Interviewer: The target is a MarR family winged helix-turn-helix transcriptional regulator from Pseudomonadota: MAEHIADPEADRTLTLAGDLRVALGAVIRRLRDQANPGDLTWSQKSVLSRIEREGPATISALARAEGVRPQSMGATVSGLETAGWLHGAPDPNDGRQTVLSLTPACVDMIRA

The starting binder is a 112-residue nanobody: EVQLVESGGGLVQAGGSLRLSCVASGITSLSDYNAWYRQPPGNERDWVATIYRDNTYYADSVKGRFTVSRDNAKNTLYLQMNSLEPEDTATYYCWDYRYSIWGQGTLVTVSS

Predicted structure:
């Protein structure tokens, strides 16, 4: 009765909850470090700046322009899309490719 | 000052067509980079179509039915909407990259 409900030191449920909280915090911190909107990575800033100057672009074109592999650019773009700074559409000339554009929110952020 | 004014909305039966216009005033011309967004009742604004120079891009839900175009001589952005469905019911907004401004919107209602 009392040992698994009111035991503050050895309650297995409280220990598991604490462990989960710590583990989730570590995951969230790592994701934040990769895609922090206030501290965008150099790669993210470079991508946004390029699209702003040159217009919508495919992941492969961005990777080539930035001197990185397409897999690396895909990760960078995915973070920007998740944050709401980019949106993608199929390339009308090659539906296997995605063309990335700035969102209006991103344009407002860059110019602030 | 600088304003975008949408027009051409209205009530139309499913399967019908409408042509929306967005006229820019207070500027010499629209930029090379314009978009249409729509806001269904009770929902957030969704991207519809983008025009950048000679390239056009469409959301999957409208591809093949909608066409975005620009007439630089008339300083006007257009959205031709064919094969309209009730799910296309929304207030439609135009957006211009250079000034990062929105129009007031024009309501499109598609009845079944």
């Amino acid at each position: 009765m009392a040992e698994h409900i009111a035991d503050p030191e050895a309650d297995r449920t409280l220990t598991l909850a604490g462990d989960l909280r710590v583990a989730l915090g570590a995951v969230i911190r790592r994701l934040r470090d990769q895609a922090n909107p206030g501290d965008l990575t150099w790669s993210q800033k470079s991508v946004l700046s390029r699209i702003e100057r040159e217009g919508p672009a495919t992941i492969s074109a961005l990777a080539r322009a930035e001197g990185v592999r397409p897999q690396s650019m895909g990760a960078t773009v995915s973070g920007l899309e998740t944050a709401g700074w980019l949106h993608g559409a199929p390339d009308p000339n090659d539906g296997r490719q995605t063309v990335l554009s700035l969102t209006p929110a991103c344009v407002d952020m860059i110019r602030a | 000052e600088v304003q975008l004014v949408e027009s051409g909305g209205g009530l139309v039966q499913a399967g019908g067509s409408l042509r929306l216009s967005c006229v820019a005033s207070g500027i010499t011309s629209l930029s090379d980079y314009n978009a249409w967004y729509r806001q269904p009742p009770g929902n957030e604004r969704d991207w519809v179509a983008t025009i950048y120079r000679d390239n056009t891009y469409y959301a999957d839900s409208v591809k093949g039915r909608f066409t975005v175009s620009r007439d630089n001589a008339k300083n006007t952005l257009y959205l031709q909407m064919n094969s309209l469905e009730p799910e296309d019911t929304a207030t439609y907004y135009c957006w211009d990259y250079r000034y990062s401004i929105w129009g007031q919107g024009t309501l499109v209602t598609v009845s079944s």

Numbering runs sequentially along each chain, without an antibody scheme. Where do they meet?

Designer: The binder's Y33 in CDR1 and Y52 and Y57 in CDR2 gather around target loop residue P56. Framework Y37 and W47 meet the target strand at H87, while CDR3 lies against helical target residues P104, V107, D108 and R111. All structures and binding outcomes here are computed, not measured. Each round modifies the template, meaning the best design so far.

Interviewer: Binder R98 hydrogen-bonds to target R111 through its backbone. How does R to K at position 98 affect recognition?

Designer: Predicted recognition is essentially the same, so the template stands. Lysine keeps the bond, which probably asks little of the side chain.

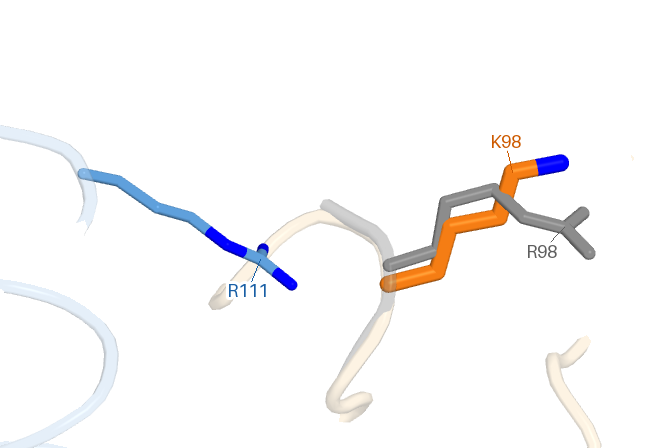
R to K at position 98 beside target R111, with the old side chain gray, the new one orange and the target blue. The close-ups each come from a single predicted structure, whose polar contacts are dashed; only those that persist from model to model count as bonds in the text.

Interviewer: Next come Y to R at position 57 and Y to N at position 97. Y57 rests on target P56, P92 and V99; Y97 touches target V107 and hydrogen-bonds to R111 and the E52 backbone. True or false: variant and template bind about equally?

Designer: False; predicted binding is far worse, and the pair is dropped. No reliable pose emerges. Losing two aromatic surfaces may be responsible, but this round cannot separate them.

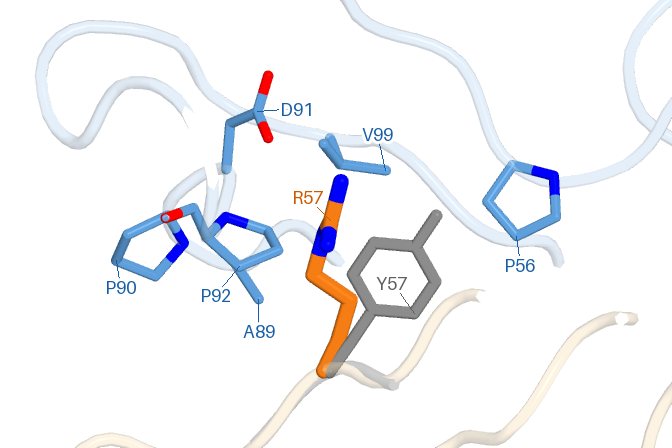
Y to R at position 57, overlaid on the template's pose near target P56, P92 and V99.

Interviewer: Binder Y52 lies against target G55 and P56 and hydrogen-bonds to the E54 backbone. Does Y to F at position 52 destabilise the association?

Designer: No, modelled stability is about the same, and tyrosine stays. Phenylalanine loses the bond but keeps the packing, suggesting that the ring matters more than the hydroxyl.

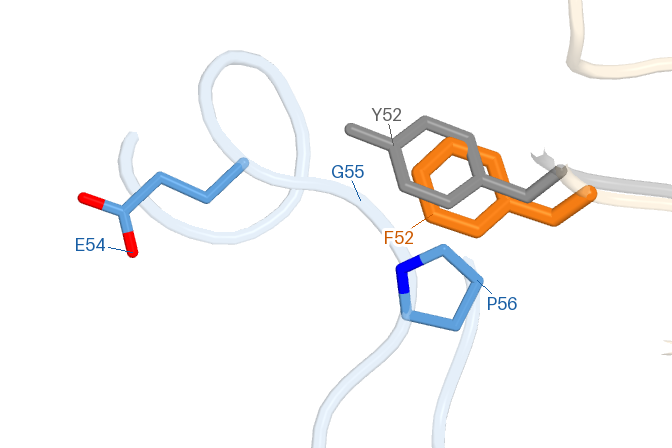
Y to F at position 52, with target E54, G55 and P56.

Interviewer: Take Y to M at position 57, over the target's prolines and V99, with Y to I at position 99, which only grazes target R111. Briefly, binding?

Designer: Predicted to be impaired, so neither is kept. The binder's placement becomes uncertain. Flexible methionine may replace the ring poorly, though either mutation could contribute.

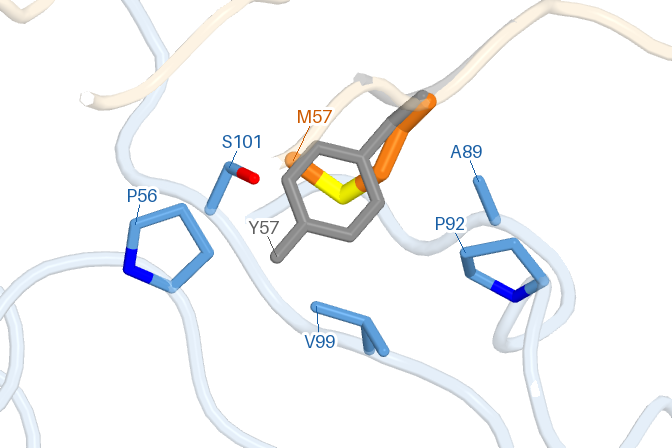
Y to M at position 57, superimposed on the template's pose beside target P56, P92 and V99.

Interviewer: Y to L at position 57 changes that same contact, alongside R to Y at position 98, whose backbone holds target R111. Is it true that binding matches the template's?

Designer: True, approximately, in the prediction; the template is unchanged. L57 settles against target A89 and V99, and Y98 retains the backbone bond. Leucine seems to offer alternative hydrophobic packing.

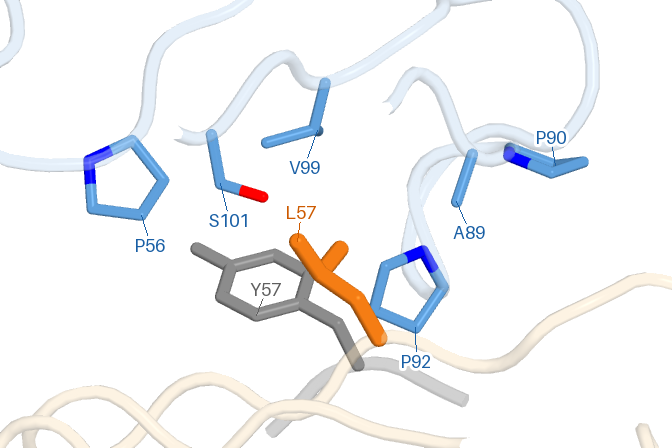
Y to L at position 57, among target P56, A89, P92 and V99.

Interviewer: What happens to recognition when Y to F at position 52, on the target's G55 and P56, joins D to S at position 54, which has no lasting contact?

Designer: Computed recognition looks much the same, and neither is adopted. F52 keeps its packing, S54 stays unengaged, and binder Y37 gains packing against target H87 without evident benefit.

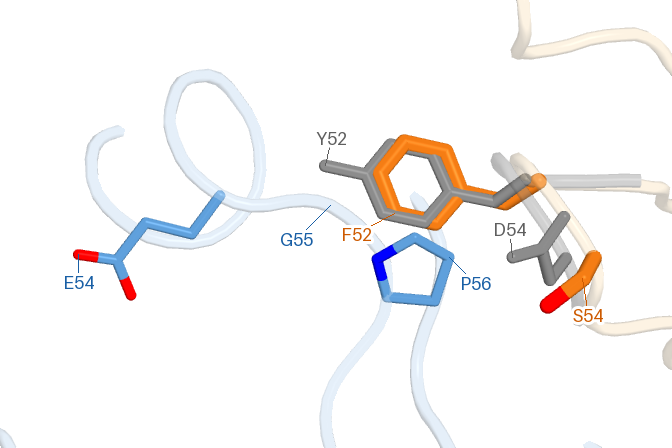
Y to F at position 52 and D to S at position 54, with target E54, G55 and P56.

Interviewer: Binder Y97 meets target V107, R111 and the E52 backbone. Does Y to L at position 97 make the association less stable?

Designer: No, it is predicted to become far more stable, and this becomes the template. Leucine gives up the E52 bond but preserves the V107 packing and its backbone bond to R111. Binder Y33 also gains contact with target G55. Perhaps leucine lets this particular set of neighbours settle better, though the contacts hardly explain so large a gain.

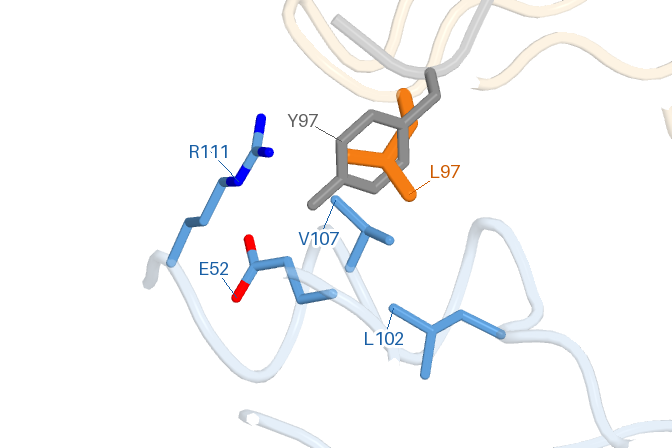
Y to L at position 97, with target E52, L102, V107 and R111.

Interviewer: Binder Y33 now covers target G55 and P56 and bonds to the L102 backbone; Y57 also leans on P56. In brief, Y to L at position 33 plus Y to I at position 57?

Designer: Expected binding is greatly impaired, so both tyrosines stay. No dependable arrangement appears. Removing both rings may leave target P56 poorly covered.

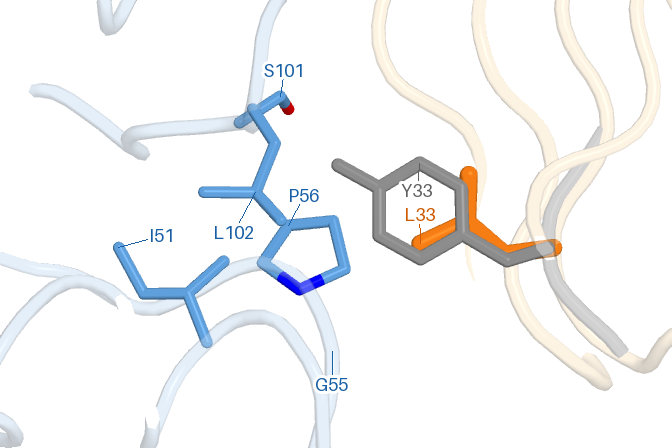
Y to L at position 33, placed on the template's pose near target G55, P56 and L102.

Interviewer: Consider Y to V at position 57, on the proline patch, and L to D at position 97, on target V107. They leave binding about equal: true or false?

Designer: False; the variant is modelled as far worse, lacks a trustworthy pose and is discarded. Valine may reach too little of the patch, and aspartate brings charge to a hydrophobic contact.

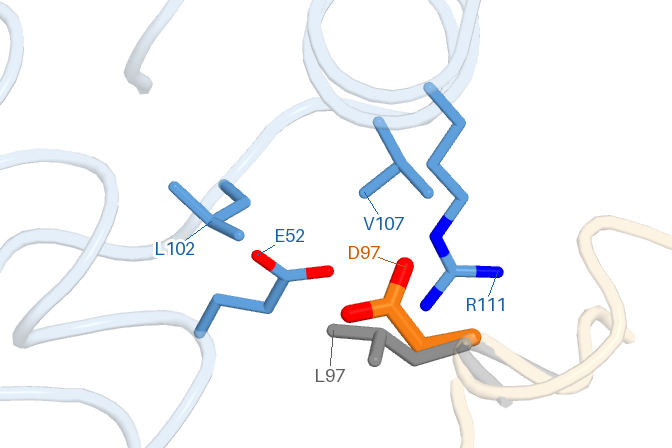
L to D at position 97, overlaid on the template's pose by target E52, V107 and R111.

Interviewer: L97 touches target V107 and bonds to R111. How does recognition respond to L to A at position 97?

Designer: It suffers greatly in the prediction, so leucine stays. Alanine only brushes V107, and the R111 bond disappears. A methyl group is probably too small to seat this part of CDR3.

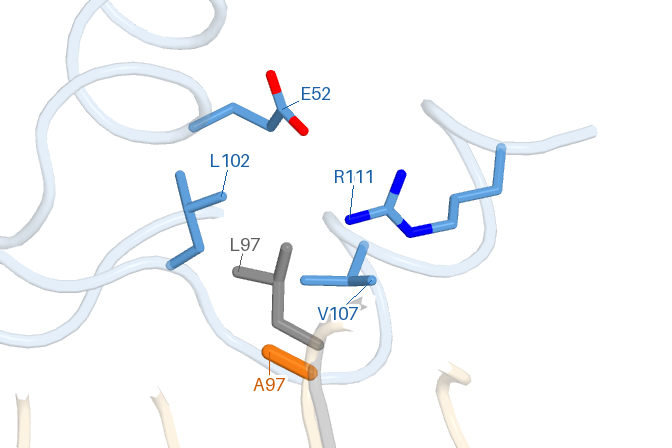
L to A at position 97, with target E52, L102, V107 and R111.

Interviewer: Y to G at position 33 changes the residue on target G55, P56 and L102, while T to Q at position 50 changes a CDR2 residue just reaching target S101. Is the association less stable?

Designer: No, it is predicted to be more stable, and both enter the template. Q50 hydrogen-bonds to S101, G33 has no persistent contact, and binder Y52 loses its bond to the target's E54 backbone. Glutamine's longer reach may help, and glycine may make room for it, but neither can be credited alone.

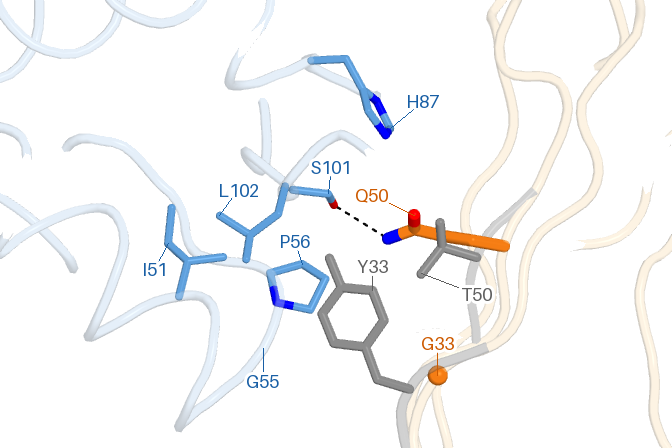
Y to G at position 33 and T to Q at position 50, with target G55, P56, S101 and L102.

Interviewer: Q50 now bonds to target S101, and binder T56 skims target P92. Briefly, Q to R at position 50 with T to F at position 56?

Designer: Computed binding is severely impaired, and the template holds. With no credible pose, crowding by the larger side chains is only a guess.

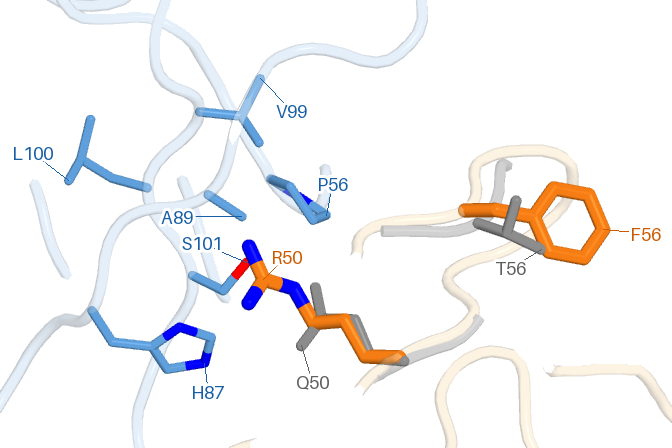
Q to R at position 50 and T to F at position 56, set on the template's pose near target H87, V99 and S101.

Interviewer: What does L to D at position 97 do to recognition on its own, replacing the leucine against target V107?

Designer: Predicted recognition suffers badly, and leucine is retained. The binder finds no convincing placement. Burying a carboxylate against valine is probably too costly, since it must shed water without compensation.

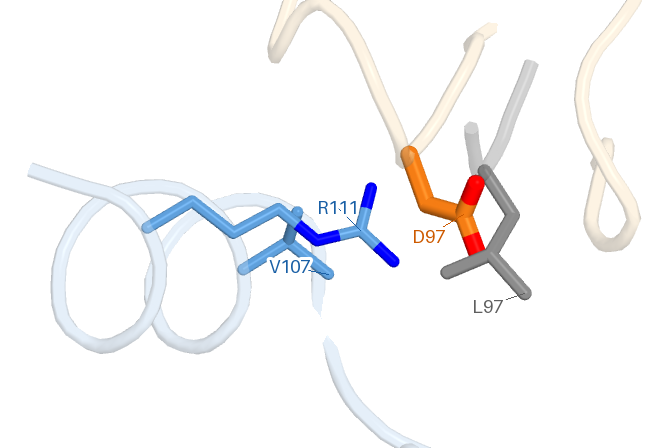
L to D at position 97, with target V107 and R111.

Interviewer: L to Y at position 97 restores the original residue at that V107 contact. True or false: it binds about as well as the template?

Designer: True, as modelled, so L97 stays. Tyrosine regains the bond to the target's E52 backbone and keeps the V107 and R111 contacts. Leucine's earlier advantage apparently depends on its surroundings, which now include binder G33 and Q50.

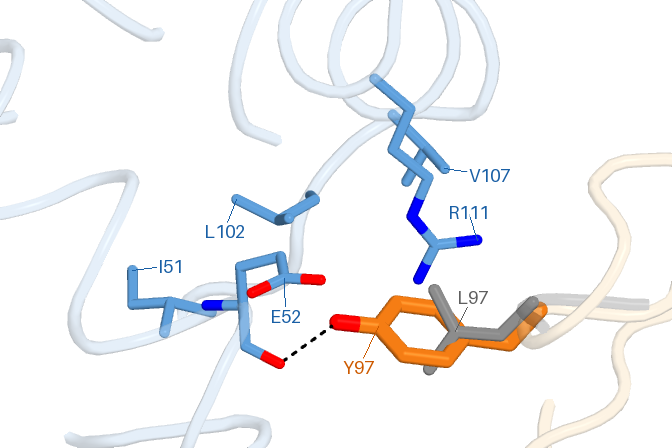
L to Y at position 97, with target E52, V107 and R111.

Interviewer: Y57 still covers target P56, P92 and V99. Does Y to R at position 57 alone destabilise the complex?

Designer: Yes, predicted stability falls sharply, and the mutation is rejected. No pose is well supported. A charged, flexible side chain likely suits this nonpolar patch poorly.

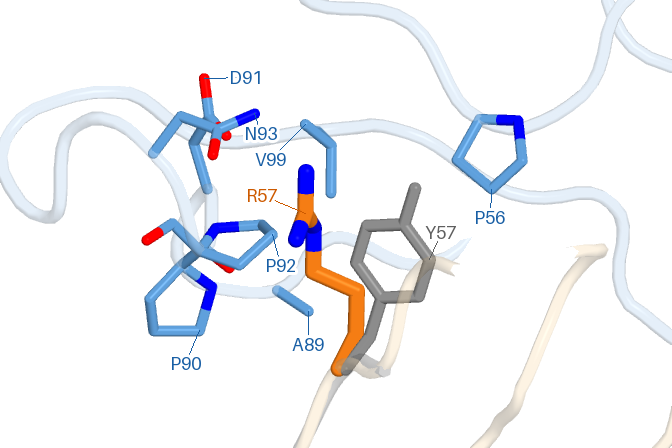
Y to R at position 57, superimposed on the template's pose among target P56, P92 and V99.

Interviewer: Binder R53 lightly touches the target's own R53, and binder Y99 grazes target R111. In short, R to H at position 53 with Y to R at position 99?

Designer: Expected binding is impaired, so neither carries forward. H53 makes no regular contact, while R99 still grazes R111. Repulsion between those arginines is possible, but such faint contacts explain little.

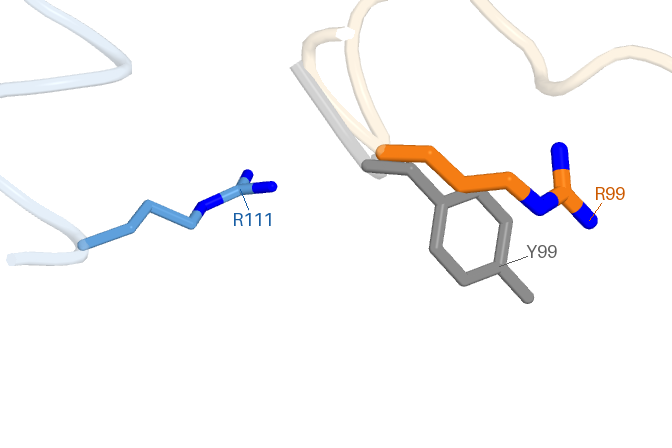
Y to R at position 99, beside target R111.

Interviewer: Binder S100 hydrogen-bonds to target D108. How does S to N at position 100 affect recognition?

Designer: Modelled recognition suffers, and serine stays. Asparagine keeps the bond and adds packing against target V107, so the contacts do not account for the loss.

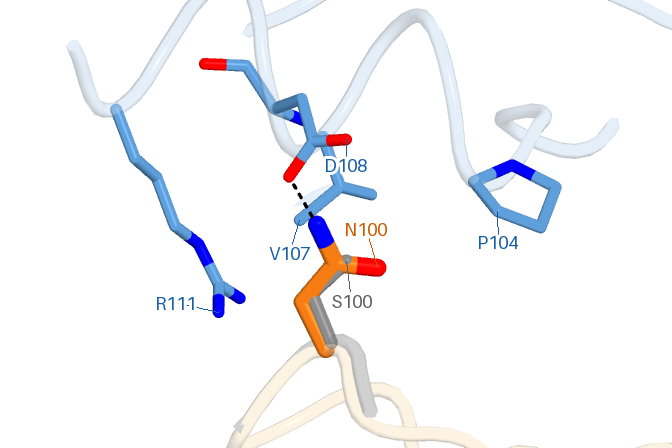
S to N at position 100, with target P104, V107, D108 and R111.

Interviewer: Which design comes out best overall?

Designer: The one with Y to G at position 33, T to Q at position 50 and Y to L at position 97: EVQLVESGGGLVQAGGSLRLSCVASGITSLSDGNAWYRQPPGNERDWVAQIYRDNTYYADSVKGRFTVSRDNAKNTLYLQMNSLEPEDTATYYCWDLRYSIWGQGTLVTVSS

Its predicted binding is far better than the starting design's, with moderate confidence in the interface.

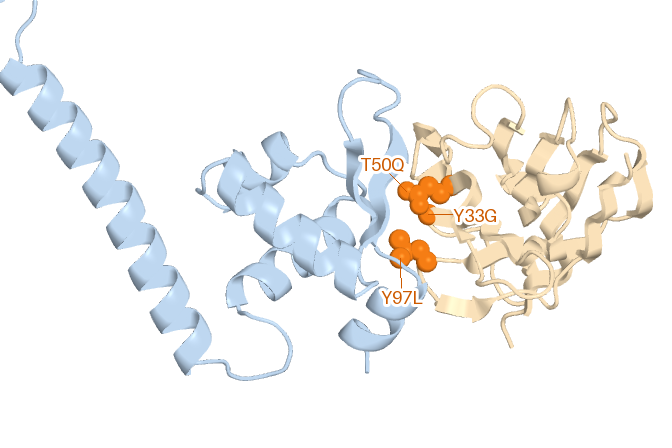
The final complex, target pale blue and binder pale orange, with the mutated positions as orange spheres.

Interviewer: What does this target want from a binder?

Designer: The predictions favor hydrophobic cover in two places. Around the target's loops, binder Y52 covers E54, G55 and P56 and bonds to the G55 backbone, while Y57 covers P56, P92 and strand residue V99. In the starting background, phenylalanine serves at 52, and leucine is tolerated at 57 in a paired mutation. On the target's helix, binder Y37, W95 and W102 meet P104, and W95 and L97 meet V107. Position 97 needs substantial nonpolar surface, from leucine or, depending on its neighbours, tyrosine.

Elsewhere, binder W47 covers target H87 and A89. The favored polar links are binder Q50 to target S101, adopted together with G33; a small S100 to target D108; and the backbone at binder positions 97 and 98 to target R111, with latitude in the side chain at 98.

The predictions argue against arginine at 57, aspartate or alanine at 97, and asparagine at 100. Above all, they favor keeping the target's nonpolar patches covered by uncharged side chains large enough to reach them.